# Engineering a nanobody against endoribonuclease YbeY

The target is endoribonuclease YbeY from Enterobacterales.

Target sequence: MNQVILNLQVACDSLCGLPHKLTFIRWLKIILYSYHNRKTEITIRLVDENESCALNTQYRNKNYPTNILSFPFTPPTNIKTPLLGDLVICRQIVENEAHKQKKNLELHWAHIVTHGVLHLLGYNHLSNKETKNMNMMEQKIINKLGYHNTNYKKSK

Starting nanobody, numbered sequentially along the chain: QVQLVESGGGSVQAGGSLRLSCAASGSTLSILQYGWFRQAPGKEREGVAALLALFGKTYYANSVKGRFTVSLDNAKNTVYLQMNSLKPEDTALYYCAATGSNSGYHGDPNQFQYWGQGTQVTVSA

Computed backbone of the complex, before any changes:
């Protein structure tokens, strides 16, 4: 049985318009469905632009906010833990991207979370083959979630 | 480059305590996680504790859980291992290790790229 433990941290000034914790858990259960019957723990921290920029500067040496930062964890030998890693997501960048791309906002959130979790699982964009594999897996999971590229989602 | 220097090892009787220190230095230091490892004579090196710097989460091997505590002093860039209720089985060379923000090696079973030289802990019966 796939068991997901989500530690959701909301560090945004406003809570309005954020996905609910149960929505994140639904996404995570489907994203992680193929990764065996093992307990998996993930922290998702939702932040505003200032914290995103500070973390992106500290860990990526890039002085601007970004949609998501992924921090995978591989425990030392002989340490057992369900923790897969941590994700830090900037709400403003996600919301602005969905608007500019005329994407459904919930679909875009689901896509960003899927992307981040695949990084925690070891997928990457280091080569053309790896990029193609990751993109194919992302699309497969988005289809499983029941989202399709649809018309612009109504804001408000 | 990151350099790690351990200190605080020594000899103690069973039931005693020691506190190990690991000072990290480097002008562009971005450490994702710290680990404490140990290697007893004739045994493989094993993980003892880990600390994730981003949110301060800590994890322990079952053999030390409840007896050892890892902590980080961000101002000093120093990670500590407080070892209480020591047993002779804890006798080993203890290493501090760290993962930098640029450690993106995919598929590497050893994710810690920086290692100290080790500090000896000896627990007598």
């Amino acid at each position: 049985m796939n068991q997901v433990i989500l530690n959701l941290q909301v560090a945004c000034d406003s809570l309005c318009g954020l996905p609910h914790k149960l929505t994140f858990i639904r996404w995570l259960k489907i994203i992680l469905y193929s990764y065996h019957n093992r307990k998996t723990e993930i922290t998702i921290r939702l932040v505003d632009e200032n914290e995103s920029c500070a973390l992106n500067t500290q860990y990526r040496n890039k002085n601007y906010p970004t949609n998501i930062l992924s921090f995978p964890f591989t425990p030392p030998t002989n340490i057992k833990t369900p923790l897969l890693g941590d994700l830090v997501i900037c709400r403003q960048i996600v919301e602005n991207e969905a608007h500019k791309q005329k994407k459904n906002l919930e679909l875009h959130w689901a896509h960003i979370v899927t992307h981040g979790v695949l990084h925690l699982l070891g997928y990457n964009h280091l080569s053309n083959k790896e990029t193609k594999n990751m993109n194919m897996m992302e699309q497969k999971i988005i289809n499983k979630l029941g989202y399709h590229n649809t018309n612009y989602k109504k804001s408000k | 480059q990151v350099q790690l220097v351990e200190s605080g090892g020594g000899s103690v009787q069973a039931g005693g305590s020691l506190r190990l220190s690991c000072a990290a230095s480097g002008s562009t230091l971005s450490i994702l996680q710290y680990g404490w490892f140990r290697q007893a004579p004739g045994k493989e090196r094993e993980g003892v504790a880990a600390l994730l710097a981003l949110f301060g989460k800590t994890y322990y091997a079952n053999s030390v859980k409840g007896r050892f505590t890892v902590s980080l002093d961000n101002a000093k860039n120093t990670v500590y291992l407080q070892m209480n209720s020591l047993k002779p089985e804890d006798t080993a060379l203890y290493y501090c290790a760290a993962t930098g923000s640029n450690s993106g090696y995919h598929g590497d079973p050893n994710q810690f790229q920086y290692w100290g030289q080790g500090t000896q802990v000896t627990v007598s019966a």

All structures and binding effects here come from computation, not measurement.

## Round 1: L52Y/K57A

In the binder's CDR2, Leu52 rests against target Phe73, while Lys57 hydrogen-bonds to target Thr43 and forms a salt bridge with Asp86. The L52Y/K57A variant is predicted to bind less avidly than the starting design, which remains the baseline.

Tyr52 adds a hydrogen bond to the backbone of target Phe71, but Ala57 makes no lasting contact. The new bond probably cannot repay the loss of lysine's polar interactions.

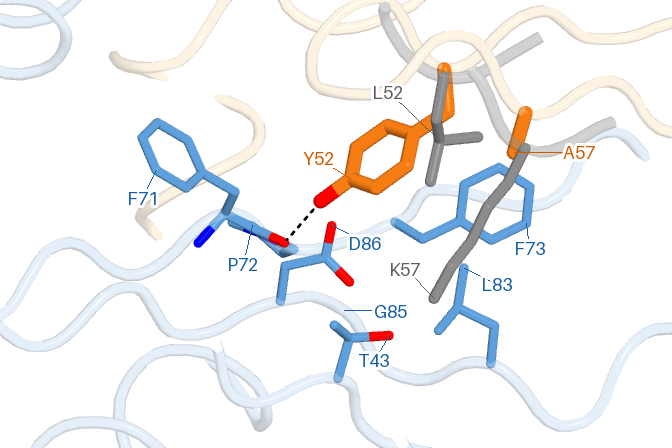
L52Y/K57A near target Thr43, Phe71, Phe73 and Asp86, with old side chains gray, new ones orange and target residues blue. Throughout, dashed lines are the polar contacts of just the one model drawn; the description keeps to bonds found in a majority of the models.

## Round 2: L54Y/F112I

Binder Leu54 in CDR2 touches target Phe71, and Phe112 in CDR3 lies against target Pro76. The L54Y/F112I mutant is expected to bind less avidly than the baseline.

Tyr54 trades Phe71 for hydrogen bonds to target Arg45 and Glu51, while Ile112 loses touch with the target. Giving up either hydrophobic contact could account for the decline.

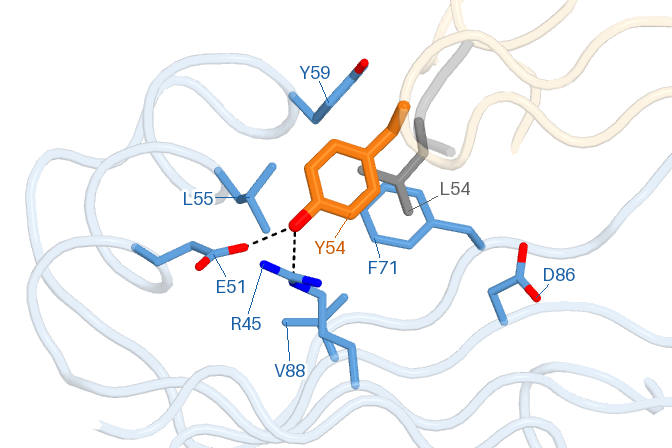
L54Y among target Arg45, Glu51, Leu55 and Phe71.

## Round 3: L52F/Y59M

Binder Leu52 and Tyr59, both in CDR2, share target Phe73, and the tyrosine also covers target Thr81 and Leu83. If L52F/Y59M is applied, binding is predicted to stay flat, so the baseline stands.

Met59 keeps the same partners, and Phe52 extends to target Phe71 and Asp86. The pair appears to offer an equivalent way of covering this largely nonpolar surface.

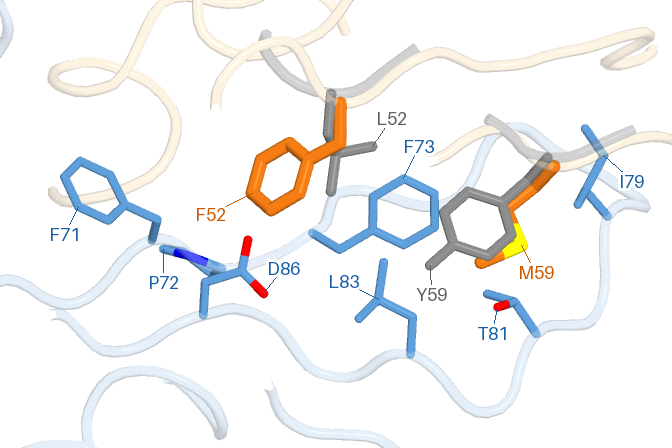
L52F/Y59M beside target Phe71, Phe73, Thr81 and Leu83.

## Round 4: L32Q/F55P

Binder Leu32 in CDR1 sits against target Tyr59 and Phe71, while Phe55 in CDR2 spans target Thr43, Arg45 and Asp86. For L32Q/F55P, predicted binding is much lower.

Gln32 still meets both aromatic rings, but Pro55 only grazes Asp86. Losing the phenyl ring, constraining the loop with proline and placing an amide in a hydrophobic spot may all contribute.

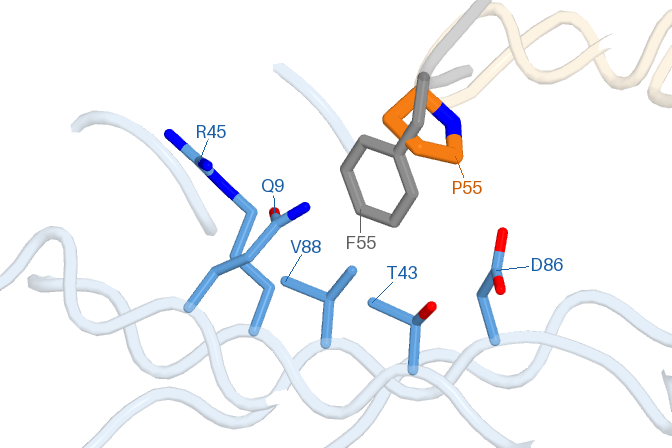
F55P facing target Thr43, Arg45 and Asp86.

## Round 5: K57R/H106W

Binder Lys57 engages target Thr43 and Asp86, whereas His106 in CDR3 has no consistent partner. Here is what K57R/H106W does: it leaves predicted affinity about unchanged, and the baseline stays.

Arg57 preserves lysine's interactions and adds a salt bridge to target Glu41. Trp106 reaches target Tyr59, Arg60 and Ser70 through Pro72. The contacts do not explain why these additions bring no gain.

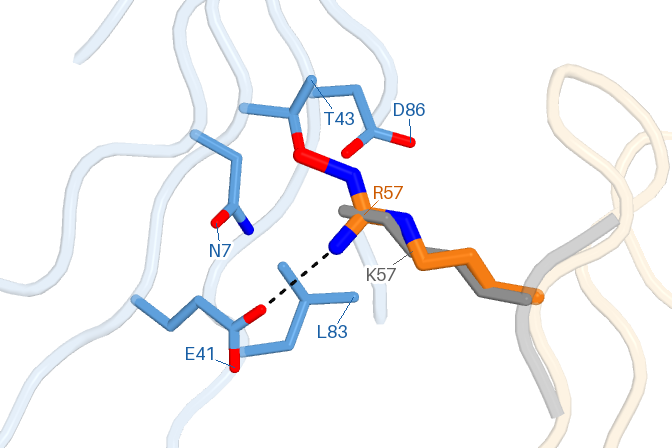
K57R with target Glu41, Thr43 and Asp86.

## Round 6: F55D/K57M

Binder Phe55 and Lys57 both meet target Thr43 and Asp86, one through packing and the other through polar bonds. The F55D/K57M variant loses predicted affinity.

Asp55 puts a negative charge near Asp86, and Met57 disengages. Repulsion in place of a salt bridge is a likely cause, along with the missing ring.

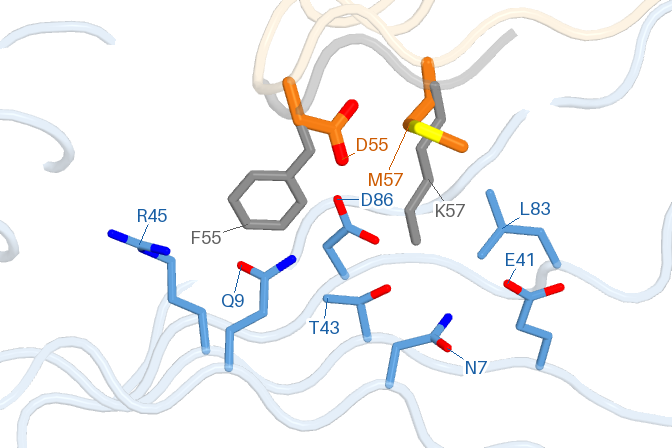
F55D/K57M near target Thr43, Arg45 and Asp86.

## Round 7: L52D/F55L

Binder Leu52 contacts target Phe73, and binder Phe55 lies across target Thr43, Arg45 and Asp86. The L52D/F55L variant is predicted to bind less avidly than the baseline.

Asp52 gives up Phe73 and sits near the similarly charged Asp86, while Leu55 no longer reaches Arg45. Charge repulsion and reduced packing plausibly act together.

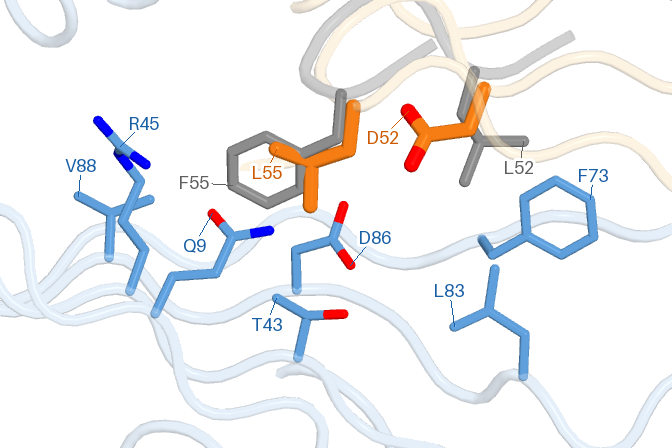
L52D/F55L alongside target Arg45, Phe73 and Asp86.

## Round 8: Y59Q/Y105S

Binder Tyr59 covers target Phe73, Thr81 and Leu83, while Tyr105 in CDR3 makes no persistent contact. The Y59Q/Y105S mutant is expected to bind more avidly, and it becomes the baseline.

Gln59 retains those neighbors and adds a hydrogen bond to Thr81, and Ser105 stays off the target. Binder Gln33 also gains a bond to the backbone of target Thr74. Adding polar bonds while keeping the packing at position 59 may explain the gain, though an indirect effect of Y105S is possible.

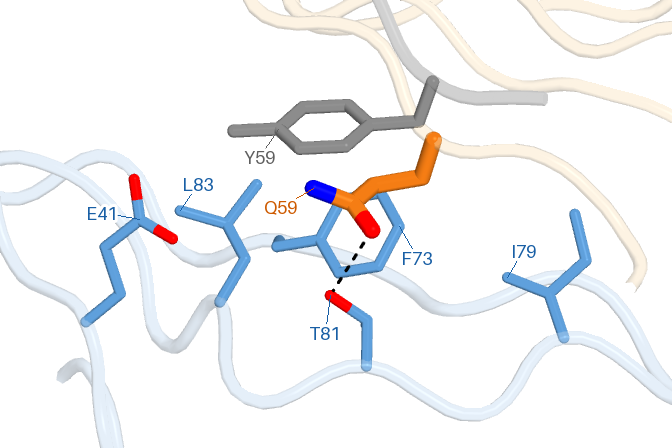
Y59Q next to target Phe73, Thr81 and Leu83.

## Round 9: S105N/P109Y

In the binder's CDR3, Ser105 has no regular partner, and the backbone of Pro109 hydrogen-bonds to target Thr74. If S105N/P109Y is applied, computed binding stays flat, so neither substitution is kept.

Asn105 remains unengaged. Tyr109 preserves the backbone bond and touches target Pro72, an addition that seems to matter little.

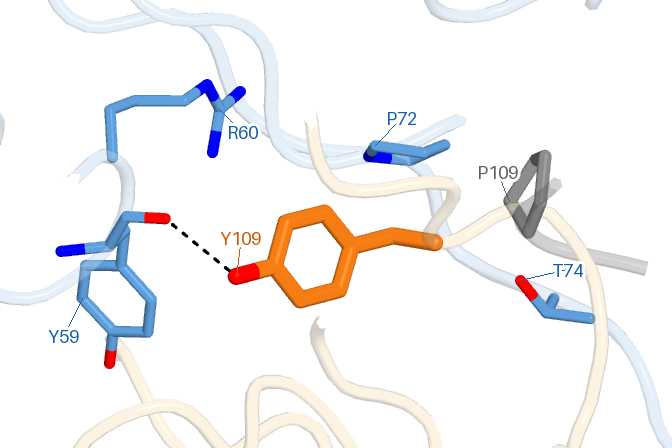
P109Y near target Pro72 and Thr74.

## Round 10: F55T/S103R

Binder Phe55 covers target Thr43, Arg45 and Asp86, while Ser103 in CDR3 has no stable contact. For F55T/S103R, predicted binding is lower.

Thr55 hydrogen-bonds to Asp86, but the ring's packing disappears, as does the salt bridge from binder Lys57 to Asp86. The lysine pairs with target Glu41 instead, and Arg103 finds no partner. A small polar group seems a poor replacement for a broad ring here.

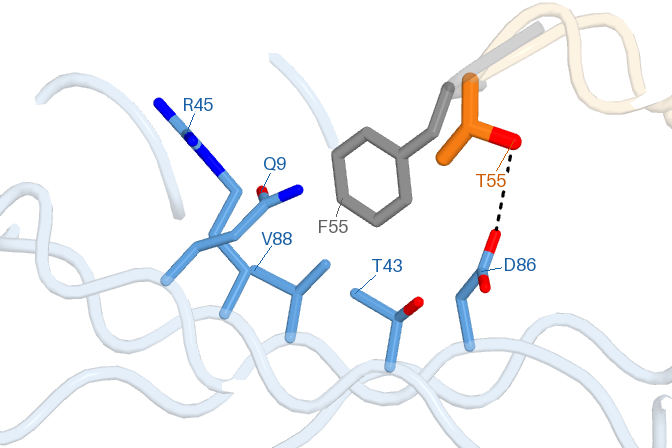
F55T opposite target Thr43, Arg45 and Asp86.

## Round 11: I31L/L32I

In the binder's CDR1, Ile31 just brushes target Tyr59, and Leu32 nestles against target Tyr59 and Phe71. Here is what I31L/L32I does: it raises predicted affinity, and both substitutions join the baseline.

The new side chains keep the old partners. Elsewhere, binder Ser30 gains contact with target Tyr59, binder Leu52 shifts from target Leu83 to Gly85, and binder Leu29 loses a hydrogen bond to target Gln58. Altered branching may improve the loop's fit, but the contacts give no clear explanation.

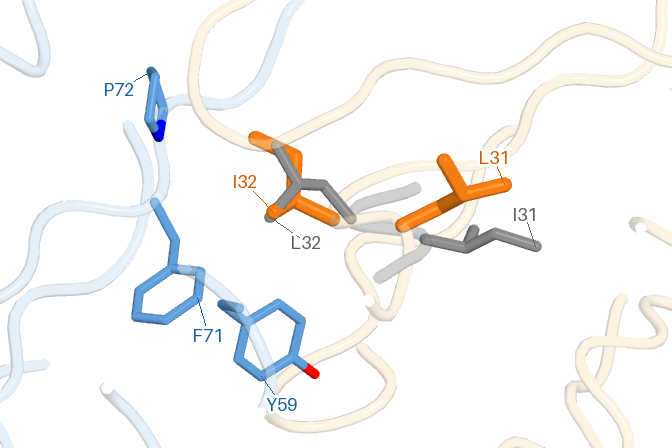
I31L/L32I beside target Tyr59, Phe71 and Pro72.

## Round 12: L54M/Q59M

Binder Leu54 now touches target Leu55 and Phe71, while binder Gln59 contacts target Phe73 and hydrogen-bonds to Thr81. The L54M/Q59M variant loses a great deal of predicted affinity.

Both methionines keep the packing, with Met54 adding target Tyr59 and Met59 adding target Leu83, but the Thr81 bond is gone. That loss probably contributes. Methionine at 59 is tolerated in round 3, however, so the steep drop may also reflect a more flexible side chain at 54.

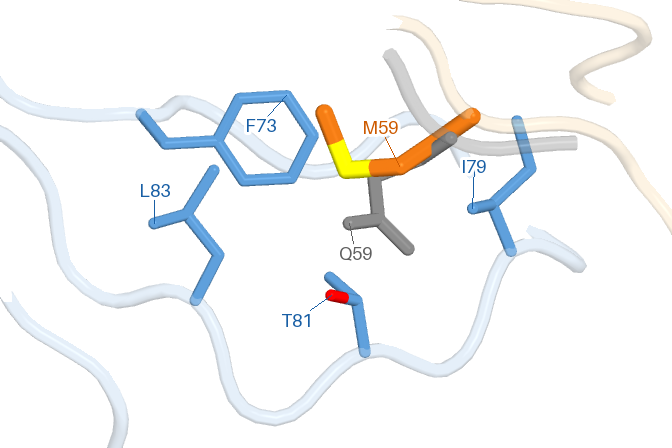
Q59M with target Phe73, Thr81 and Leu83.

## Round 13: L31Y/F55Y

Binder Leu31 skims target Tyr59, and binder Phe55 now contacts target Gln9, Thr43, Arg45 and Asp86. The L31Y/F55Y variant is predicted to bind less avidly than the baseline.

Tyr31 stays peripheral, while Tyr55 loses Gln9 and Thr43. Hydrogen bonds from the binder's framework to target Thr77 and Asn78 also vanish, suggesting that the added bulk shifts how the nanobody sits.

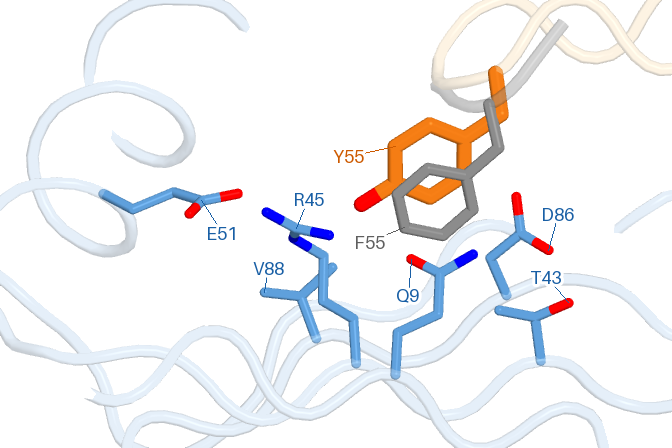
F55Y among target Gln9, Thr43, Arg45 and Asp86.

## Round 14: L52I/L54R

Binder Leu52 meets target Phe71, Phe73 and Gly85, and binder Leu54 meets target Leu55 and Phe71. The L52I/L54R mutant is expected to bind far less avidly than the baseline.

Ile52 keeps Phe73, but neither new residue touches Phe71. Arg54 forms a salt bridge with target Glu51 while approaching the positive target Arg45. Repulsion and lost hydrophobic contact probably outweigh the new ion pair.

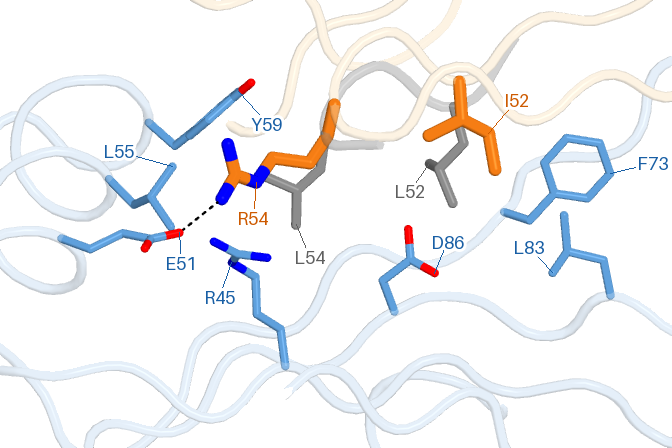
L52I/L54R near target Arg45, Glu51, Leu55 and Phe73.

## Round 15: A50P/L52M

In the binder's CDR2, Ala50 sits against target Phe73 and Pro76, and Leu52 against target Phe71, Phe73 and Gly85. If A50P/L52M is applied, binding is predicted to go down.

Pro50 adds target Ile79, and Met52 exchanges Gly85 for target Pro72. Binder Glu46 loses its hydrogen bond to target Asn78, and binder Gly47 its backbone pairing with target Thr77. The substitutions may displace this target loop from the framework.

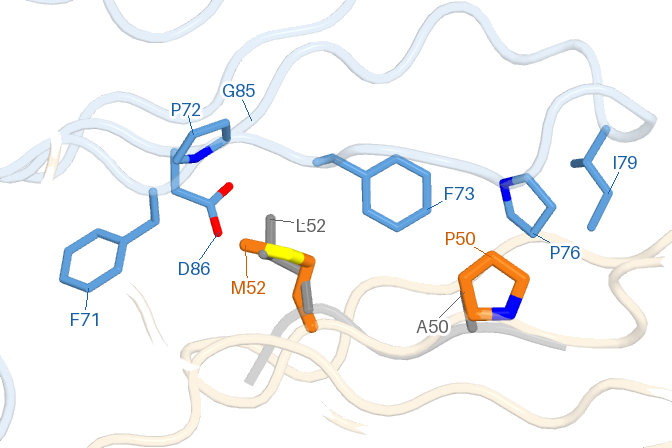
A50P/L52M alongside target Pro72, Phe73, Pro76 and Ile79.

## Round 16: F55I/K57R

Binder Phe55 spans target Gln9, Thr43, Arg45 and Asp86, while binder Lys57 bonds to Thr43 and Asp86 and touches target Leu83. For F55I/K57R, predicted binding is lower.

Ile55 misses Gln9 and Arg45, and Arg57 pairs with target Glu41 instead of Asp86. Since arginine is tolerated in round 5, the missing ring is the likelier cause, though neither substitution is tested alone.

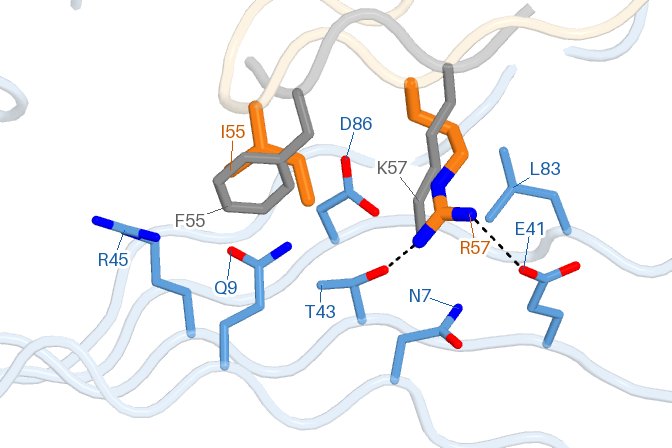
F55I/K57R facing target Gln9, Glu41, Arg45 and Asp86.

## The final design

The best design comes from round 11. It carries I31L/L32I/Y59Q/Y105S and is predicted to bind more avidly than the starting nanobody, with a confidently modelled interface.

Final sequence: QVQLVESGGGSVQAGGSLRLSCAASGSTLSLIQYGWFRQAPGKEREGVAALLALFGKTQYANSVKGRFTVSLDNAKNTVYLQMNSLKPEDTALYYCAATGSNSGSHGDPNQFQYWGQGTQVTVSA

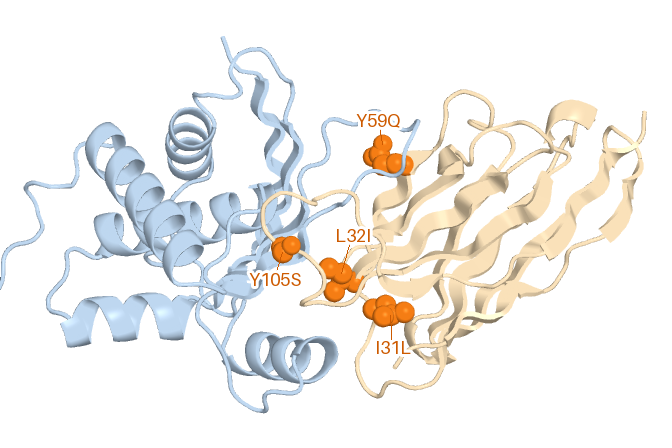
The final complex, with the target pale blue, the binder pale orange and side chains that differ from the start as orange spheres.

## What YbeY wants from a binder

Because substitutions come in pairs, preferences at single positions are inferences. The predictions favor hydrophobic coverage of target Tyr59, Phe71 and Phe73, supplied by binder Ile32, Ala50, Leu52 and Leu54. At binder position 59 they favor glutamine, which combines packing with a hydrogen bond to target Thr81.

Around target Thr43, Arg45 and Asp86, they favor phenylalanine at binder position 55, where every replacement belongs to a poorer variant, and a positive side chain at 57. The target loop from Thr74 to Asn78 is held by the rings of binder Phe37 and Phe112 and by hydrogen bonds from binder Gln33, Glu46 and Gly47.

The predictions disfavor acidic residues at binder positions 52 and 55 beside target Asp86, arginine at 54 beside target Arg45, and changes that loosen the framework's hydrogen bonds. Larger aromatics at binder positions 106 and 109 add contacts without an evident gain in predicted affinity.